A proline juts from a loop of the target, a DUF1653 domain-containing protein from Actinomycetes, into a cluster of aromatic side chains on the starting antibody Fv. All structures and outcomes here were computed rather than measured, and real binding may differ.

Target: MAIQSGAQGTEQVHSTSGAEQLPFRLGVYEHFTGNQYQVDGFGRLVFGDGEQENVGEQVVVYHALFTSPRYGEQAVWIRPVDNFTEEIVIDGRTVQRFRYVGEHPSDE

Starting design: VH: QVQLQESGPGLVKPSQTLSLTCSFSGFSSYSDLFPWGWIRQPSGKGLEWLAYIDPSSYTDYNPSLKSRLTISKDTSKNQVSLKITSVTAADTAVYFCARQLGNYFGYWGQGTLVTVSS VL: DIQMTQSTSSLSASVGDRVTITCRASQRIRRFLAWYQQKPGKAVKLLIYYASTLQSGVPSRFSGSGSGTDYTLTISSLQQEDFATYFCQQDRLVPWTFGQGTKLEIK

Backbone model:
């Protein structure tokens, strides 16, 4: 009888690369539309068909610090790191899509 | 330079539908990524939020007027519109459109007065 | 609904004065508060959002502070052009609501 508990859990944990650095610092970011978000962490998209898995681009996981009329409180979002960190032109000015504003929101 | 301009009928009779249009210009290629809103101010009184529309055309309304309000947008014409049905004298106000900054009103038009009178 | 109260409807001050305008919410709004300036016949102008963040193009003499239910707008050295009515607005919960305004009169 085969024992499978060690192979599934242990190898998946050990296959996680510890060599990758955080793409950017965690904390509070302001989107160019004015809304603020807490960046919670990073990951990679994994997708595949059947027995093959493709490791995709790095993503950031973040949540709203505001209440959206549509999505409610604390909506969780995922987007590519490259998209999160890019600069854009808004109203004739170059701005960051998300601008770092602090390490932790004040919720008093 | 960003510019917003409301236009409306000026005078509307009771029970009619009030239609307002906000025309905007001077916003960049990402301008359609912002929400839009309508706010009104009766003479000598405070501001009252009316309606919200987001980039995907999701809408929300002040519950006190929700059954009478419709917000819409036409990005090809750079316009946001508001309709208020079954108007009364209580709907007499200066009406403002705004491009939102989050849930705040970042850029406002100059306002247009609408009077509801027989 | 969240009620926003500006206890002072009118305030007089001289050019150069430090002016503080207060706003109170009927429940905690977690710093989801904006300040606006309105002059007769003019477009309303956003001054401060998220309680203390200064909108682009707004003079640095304007500042905001507060938490919980109590918030303030401060003008550190009043100028002639600051004669206006000032409104607070909460954006924590729909319907978004405004204070009734504080008219700042310059002597």

Numbering is sequential along each chain. That proline, target Pro69, lay against VH Tyr52, VH Tyr58 and VL Trp96. CDR-H3 met target Thr33 and Gly34, while CDR-H1 covered target Phe32 and Ile90. Each mutant was made from the reference, the best design so far, and compared with it.

## VH N103Q

Predicted affinity was essentially unchanged by N103Q in CDR-H3, so the reference stayed. VH Asn103 had hydrogen-bonded to the backbone of target Thr67, whereas the longer glutamine rested against target Phe66. The new packing may have offset the lost bond, although several VL contacts also shifted.

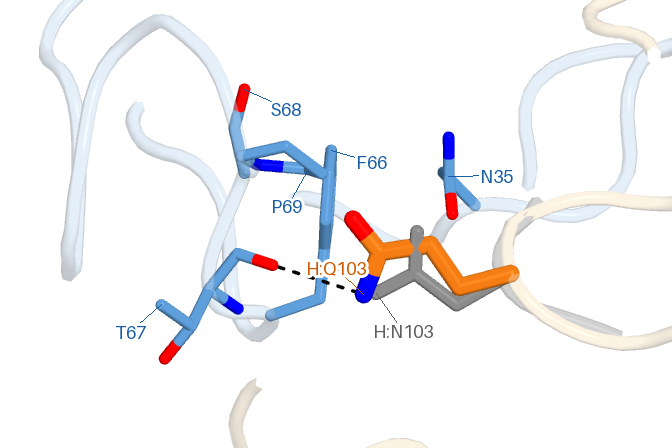
VH N103Q, with the old side chain gray, the new one orange, and target residues including Phe66 and Thr67 blue. Each close-up shows one of several predicted models, with close polar atoms joined by dashes; only those that persist from model to model count as bonds in the text.

## VH G102D

With G102D in CDR-H3, predicted affinity decreased sharply. VH Gly102 had formed a backbone-to-backbone hydrogen bond with target Thr33, and the mutant could not be placed reliably on the target. Such a close approach of main chains probably left little room for a side chain, especially a charged one.

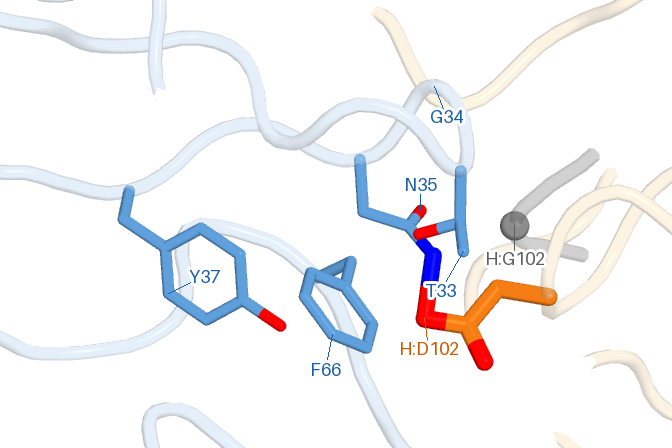
VH G102D near target Thr33, Gly34 and Asn35.

## VL Y49W

The framework mutation Y49W gave much lower predicted affinity. VL Tyr49 had both lain against target Glu30 and hydrogen-bonded to it. No dependable binding geometry emerged for the mutant, but tryptophan is bulkier and lacks the hydroxyl, so it may have been unable to reproduce that fit.

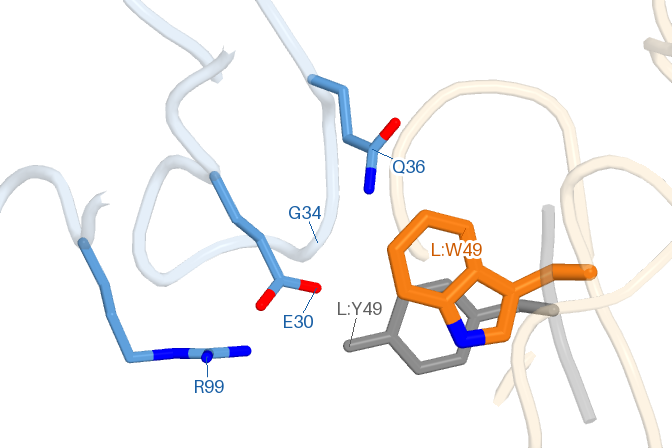
VL Y49W with target Glu30, Gly34, Gln36 and Arg99.

## VH Y58N

A large decrease in predicted affinity followed Y58N in CDR-H2. VH Tyr58 had covered target Pro69 and Arg70 and hydrogen-bonded to the proline's backbone. The mutant's position on the target was uncertain; asparagine presumably offered neither the reach nor the broad surface of the ring.

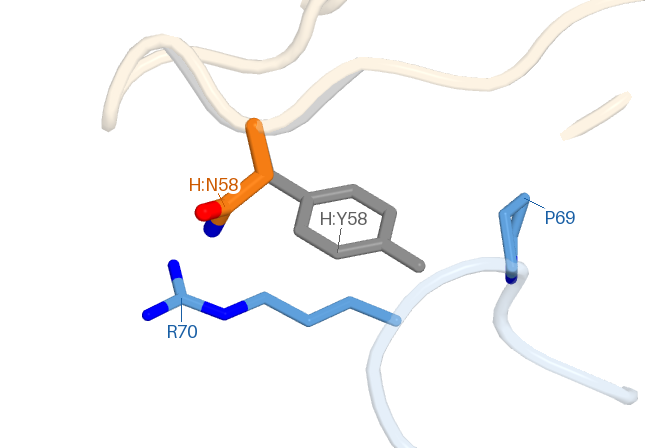
VH Y58N laid onto the earlier design's pose, beside target Pro69 and Arg70.

## VH L101F

Predicted affinity increased with L101F in CDR-H3, and this mutant became the reference. Like the leucine, VH Phe101 lay over target Thr33 and Gly34, while VL Ser67 lost contact with target Glu108. Glycine leaves its backbone exposed, and a flat ring may have covered that surface better than a branched side chain.

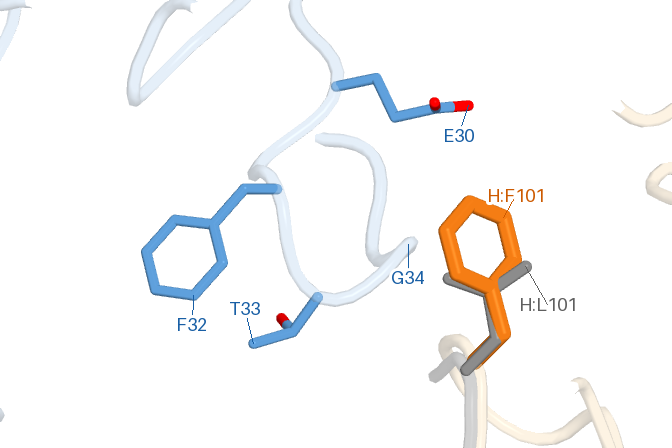
VH L101F beside target Phe32, Thr33 and Gly34.

## VH S56E

S56E in CDR-H2 gave higher predicted affinity and was carried forward with L101F. In the reference, VH Ser56 had only grazed target Arg70, but glutamate formed a salt bridge with it. The added length and negative charge, well suited to an arginine, probably accounted for the gain.

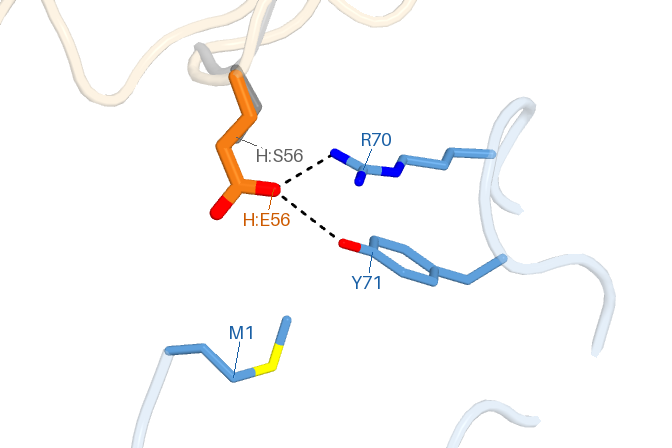
VH S56E with target Arg70 and Tyr71.

## VH F34V

Predicted affinity was far lower after F34V in CDR-H1. VH Phe34 had spanned target Phe32, Thr33 and Ile90, linking segments distant in sequence. The mutant yielded no trustworthy complex. Valine is also hydrophobic, but was likely too short to bridge this largely nonpolar patch.

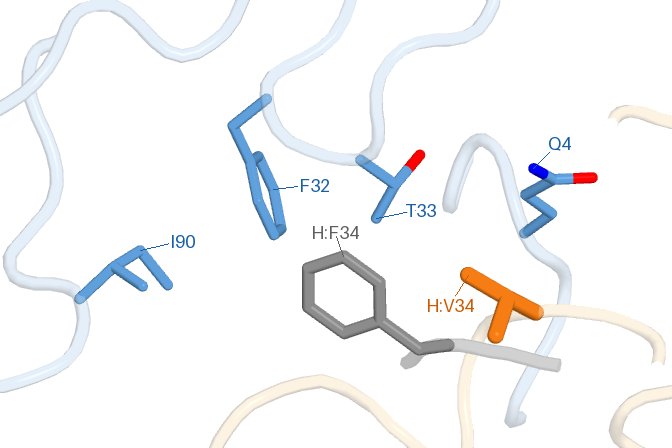
VH F34V among target Phe32, Thr33 and Ile90.

## VL R92Y

R92Y in CDR-L3 decreased predicted affinity. VL Arg92 had made only marginal contact with target Thr67 and Glu73 in the reference, and tyrosine kept just the light touch on Thr67. So small a change in contacts did not explain the result.

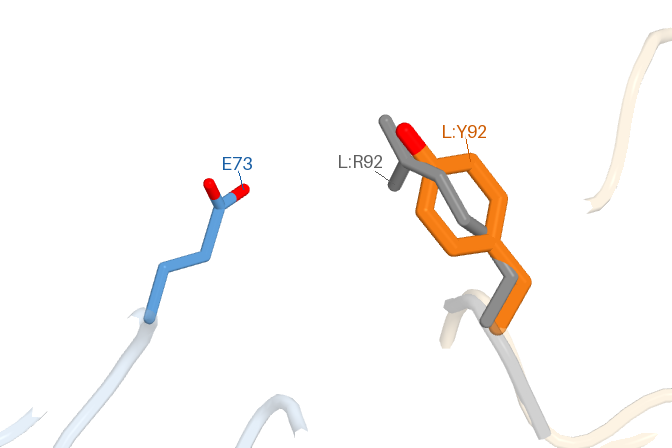
VL R92Y near target Glu73.

## VH Y52H

The CDR-H2 mutant Y52H had much lower predicted affinity. VH Tyr52 had pressed against target Pro69, which histidine scarcely reached. VH Tyr58 also lost its packing and hydrogen bond with that proline, and VH Asp54 lost its salt bridge to target Arg70. The larger ring apparently helped position the target loop for its neighbours.

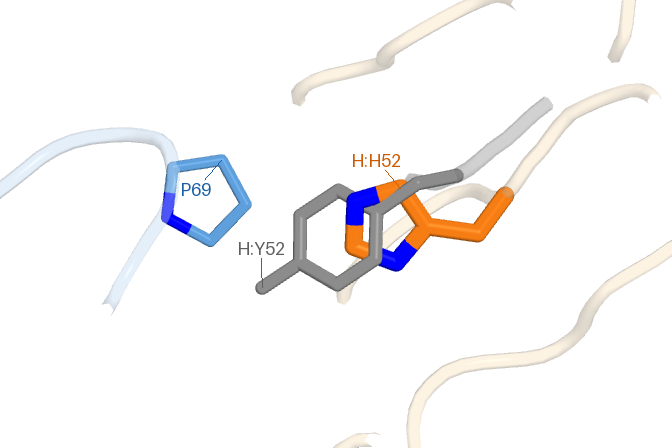
VH Y52H beside target Pro69.

## VH N103G

Predicted affinity decreased steeply with N103G. The hydrogen bond from VH Asn103 to the target Thr67 backbone gave way to a faint contact. Although VL gained some packing, VH Phe34 left target Ile90, VH Tyr58 lost its hydrogen bond to target Pro69, and VH Arg99 lost its salt bridge to target Asp91. Since glutamine had been tolerated, the position seemed to need a side chain to fill space or steady CDR-H3, more than that particular bond.

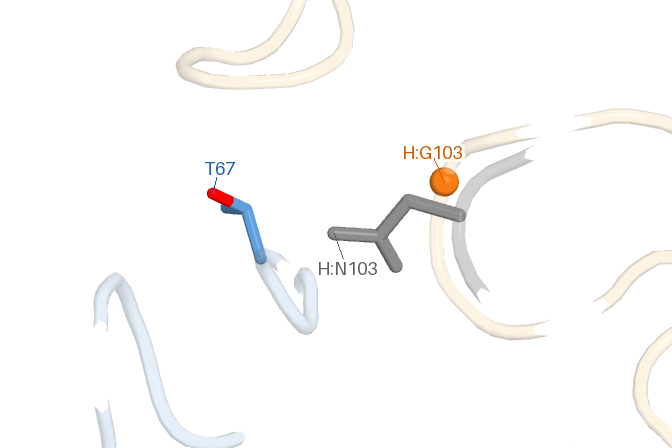
VH N103G near target Thr67, with the old binder laid onto the new pose.

## VL Y49H

Y49H left predicted affinity far lower. Histidine kept a hydrogen bond to target Glu30 but lost the tyrosine's packing there. New contacts, of VH Tyr104 with target Gly34 and VL Leu93 with target Thr67, did not compensate. Together with Y49W, this suggested that the site called for a ring of tyrosine's size and shape as well as a hydrogen bond.

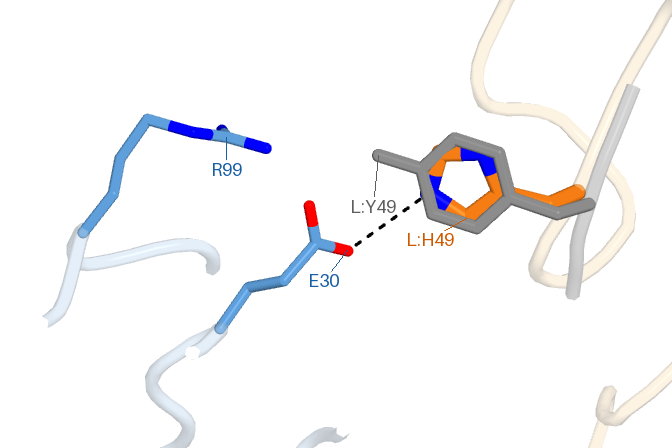
VL Y49H with target Glu30 and Arg99.

## VH Y104R

Y104R in CDR-H3 increased predicted affinity and joined L101F and S56E in the reference. VH Tyr104 had made no consistent contact with the target, whereas arginine hydrogen-bonded to the backbone of target Gly34. VL Val94 also settled against target Pro69. A long, flexible donor could plausibly reach a carbonyl that the rigid ring could not.

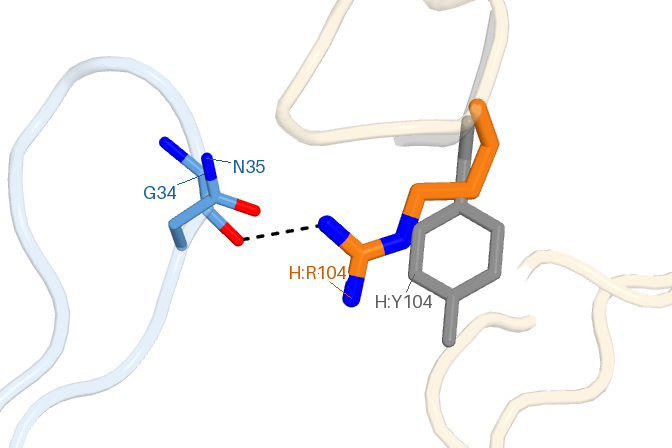
VH Y104R beside target Gly34 and Asn35.

## VL R92E

Predicted affinity held about level with R92E, which was not kept. Arginine and glutamate alike merely brushed target Thr67, and the contact between VL Val94 and target Pro69 disappeared. Tolerance of a charge reversal argued that lost positive charge was not the reason for the R92Y result.

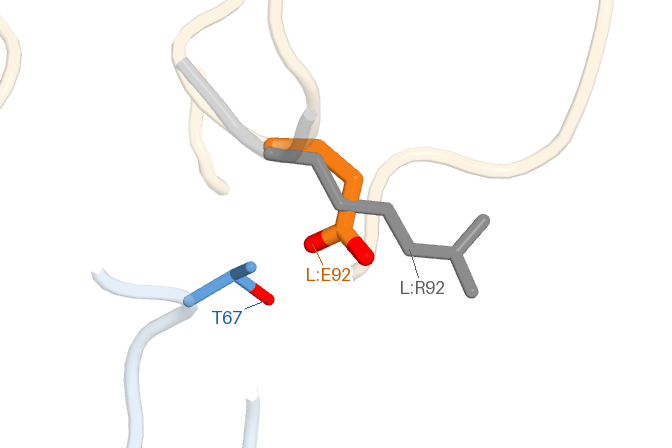
VL R92E near target Thr67.

## VH S57N

S57N in CDR-H2 made no appreciable difference to predicted affinity, and the reference stood. Neither serine nor asparagine engaged the target in a sustained way, which probably explained the tolerance. Elsewhere, the VH Ser28 backbone gained a hydrogen bond to target Asp91, without evident benefit.

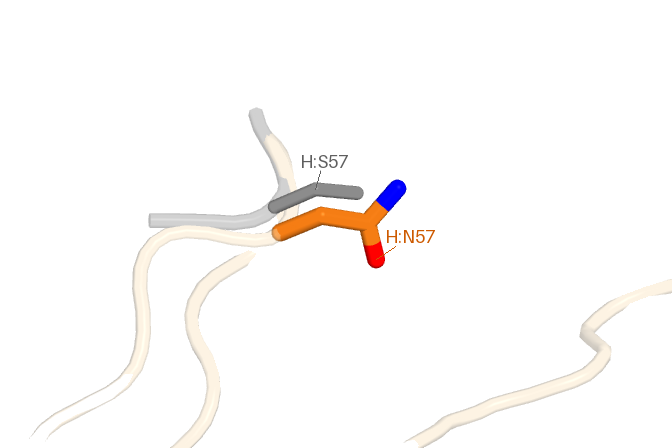
VH S57N, with no target residue close enough to be drawn.

## VH Y58Q

With Y58Q, predicted affinity was much lower. Glutamine still lay along target Arg70, but lost both the packing on target Pro69 and the hydrogen bond to its backbone. Contacts gained elsewhere, including VH Glu56 packing against target Arg70, did not make up for this. Neither amide tried here could replace tyrosine, pointing to its hold on the proline as the likely contribution.

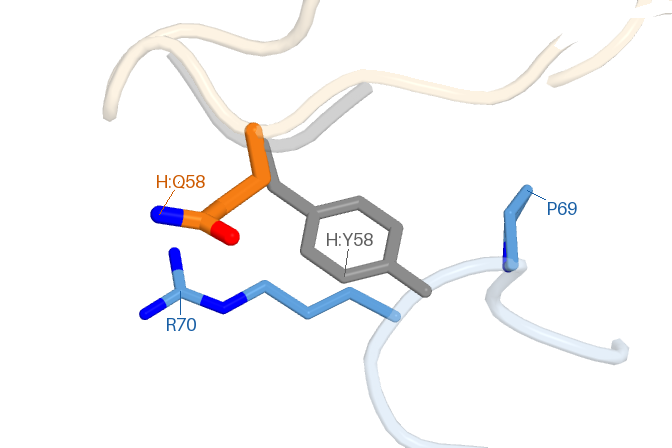
VH Y58Q beside target Pro69 and Arg70.

## VH F101T

Predicted affinity decreased with F101T. VH Phe101 had covered target Thr33 and Gly34, which threonine only skimmed, and a new hydrogen bond from VL Arg30 to the target Leu65 backbone did not offset the loss. Along with L101F, this suggested that a broad nonpolar surface suited the position.

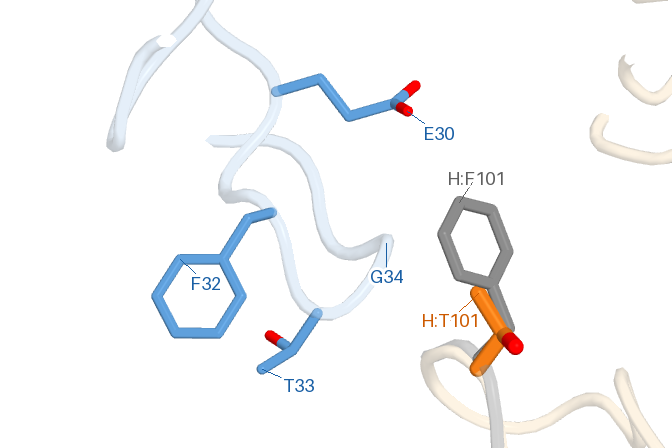
VH F101T near target Phe32, Thr33 and Gly34.

## The final design

The best design carried VH S56E, L101F and Y104R. Its predicted affinity was much higher than that of the starting design, and its interface was modelled with moderate confidence.

Final design: VH: QVQLQESGPGLVKPSQTLSLTCSFSGFSSYSDLFPWGWIRQPSGKGLEWLAYIDPESYTDYNPSLKSRLTISKDTSKNQVSLKITSVTAADTAVYFCARQFGNRFGYWGQGTLVTVSS VL: DIQMTQSTSSLSASVGDRVTITCRASQRIRRFLAWYQQKPGKAVKLLIYYASTLQSGVPSRFSGSGSGTDYTLTISSLQQEDFATYFCQQDRLVPWTFGQGTKLEIK

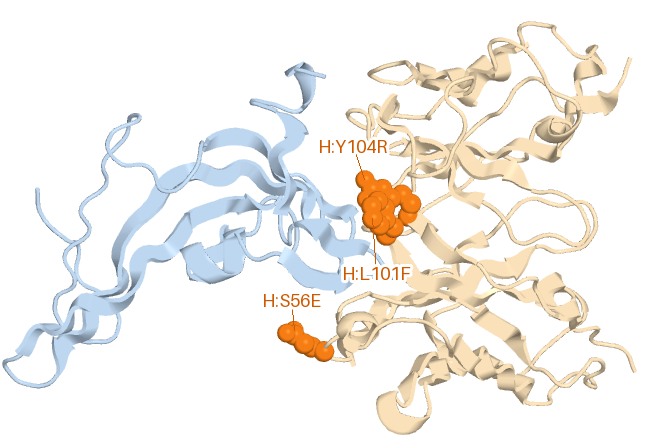
The whole final complex, with the target pale blue, the binder pale orange, and the side chains changed by VH S56E, L101F and Y104R as orange spheres.

The predictions favored aromatic packing backed by well-placed polar groups. Target Pro69 was best served by VH Tyr52 and Tyr58, and target Arg70 by the acidic VH Glu56 alongside VH Asp54. Around target Thr33 and Gly34, the preference was for a flat ring at VH 101, glycine at VH 102 and a long hydrogen-bond donor at VH 104, with asparagine or glutamine at VH 103 facing target Phe66 and Thr67. VH Phe34 suited the patch formed by target Phe32 and Ile90, and VL Tyr49 suited target Glu30.

VH 57 accepted asparagine and VL 92 accepted glutamate, though not tyrosine. The main changes to avoid, by these predictions, were shrinking the interface aromatics, enlarging VL Tyr49 to tryptophan, putting aspartate in place of VH Gly102, and removing the side chain at VH 103.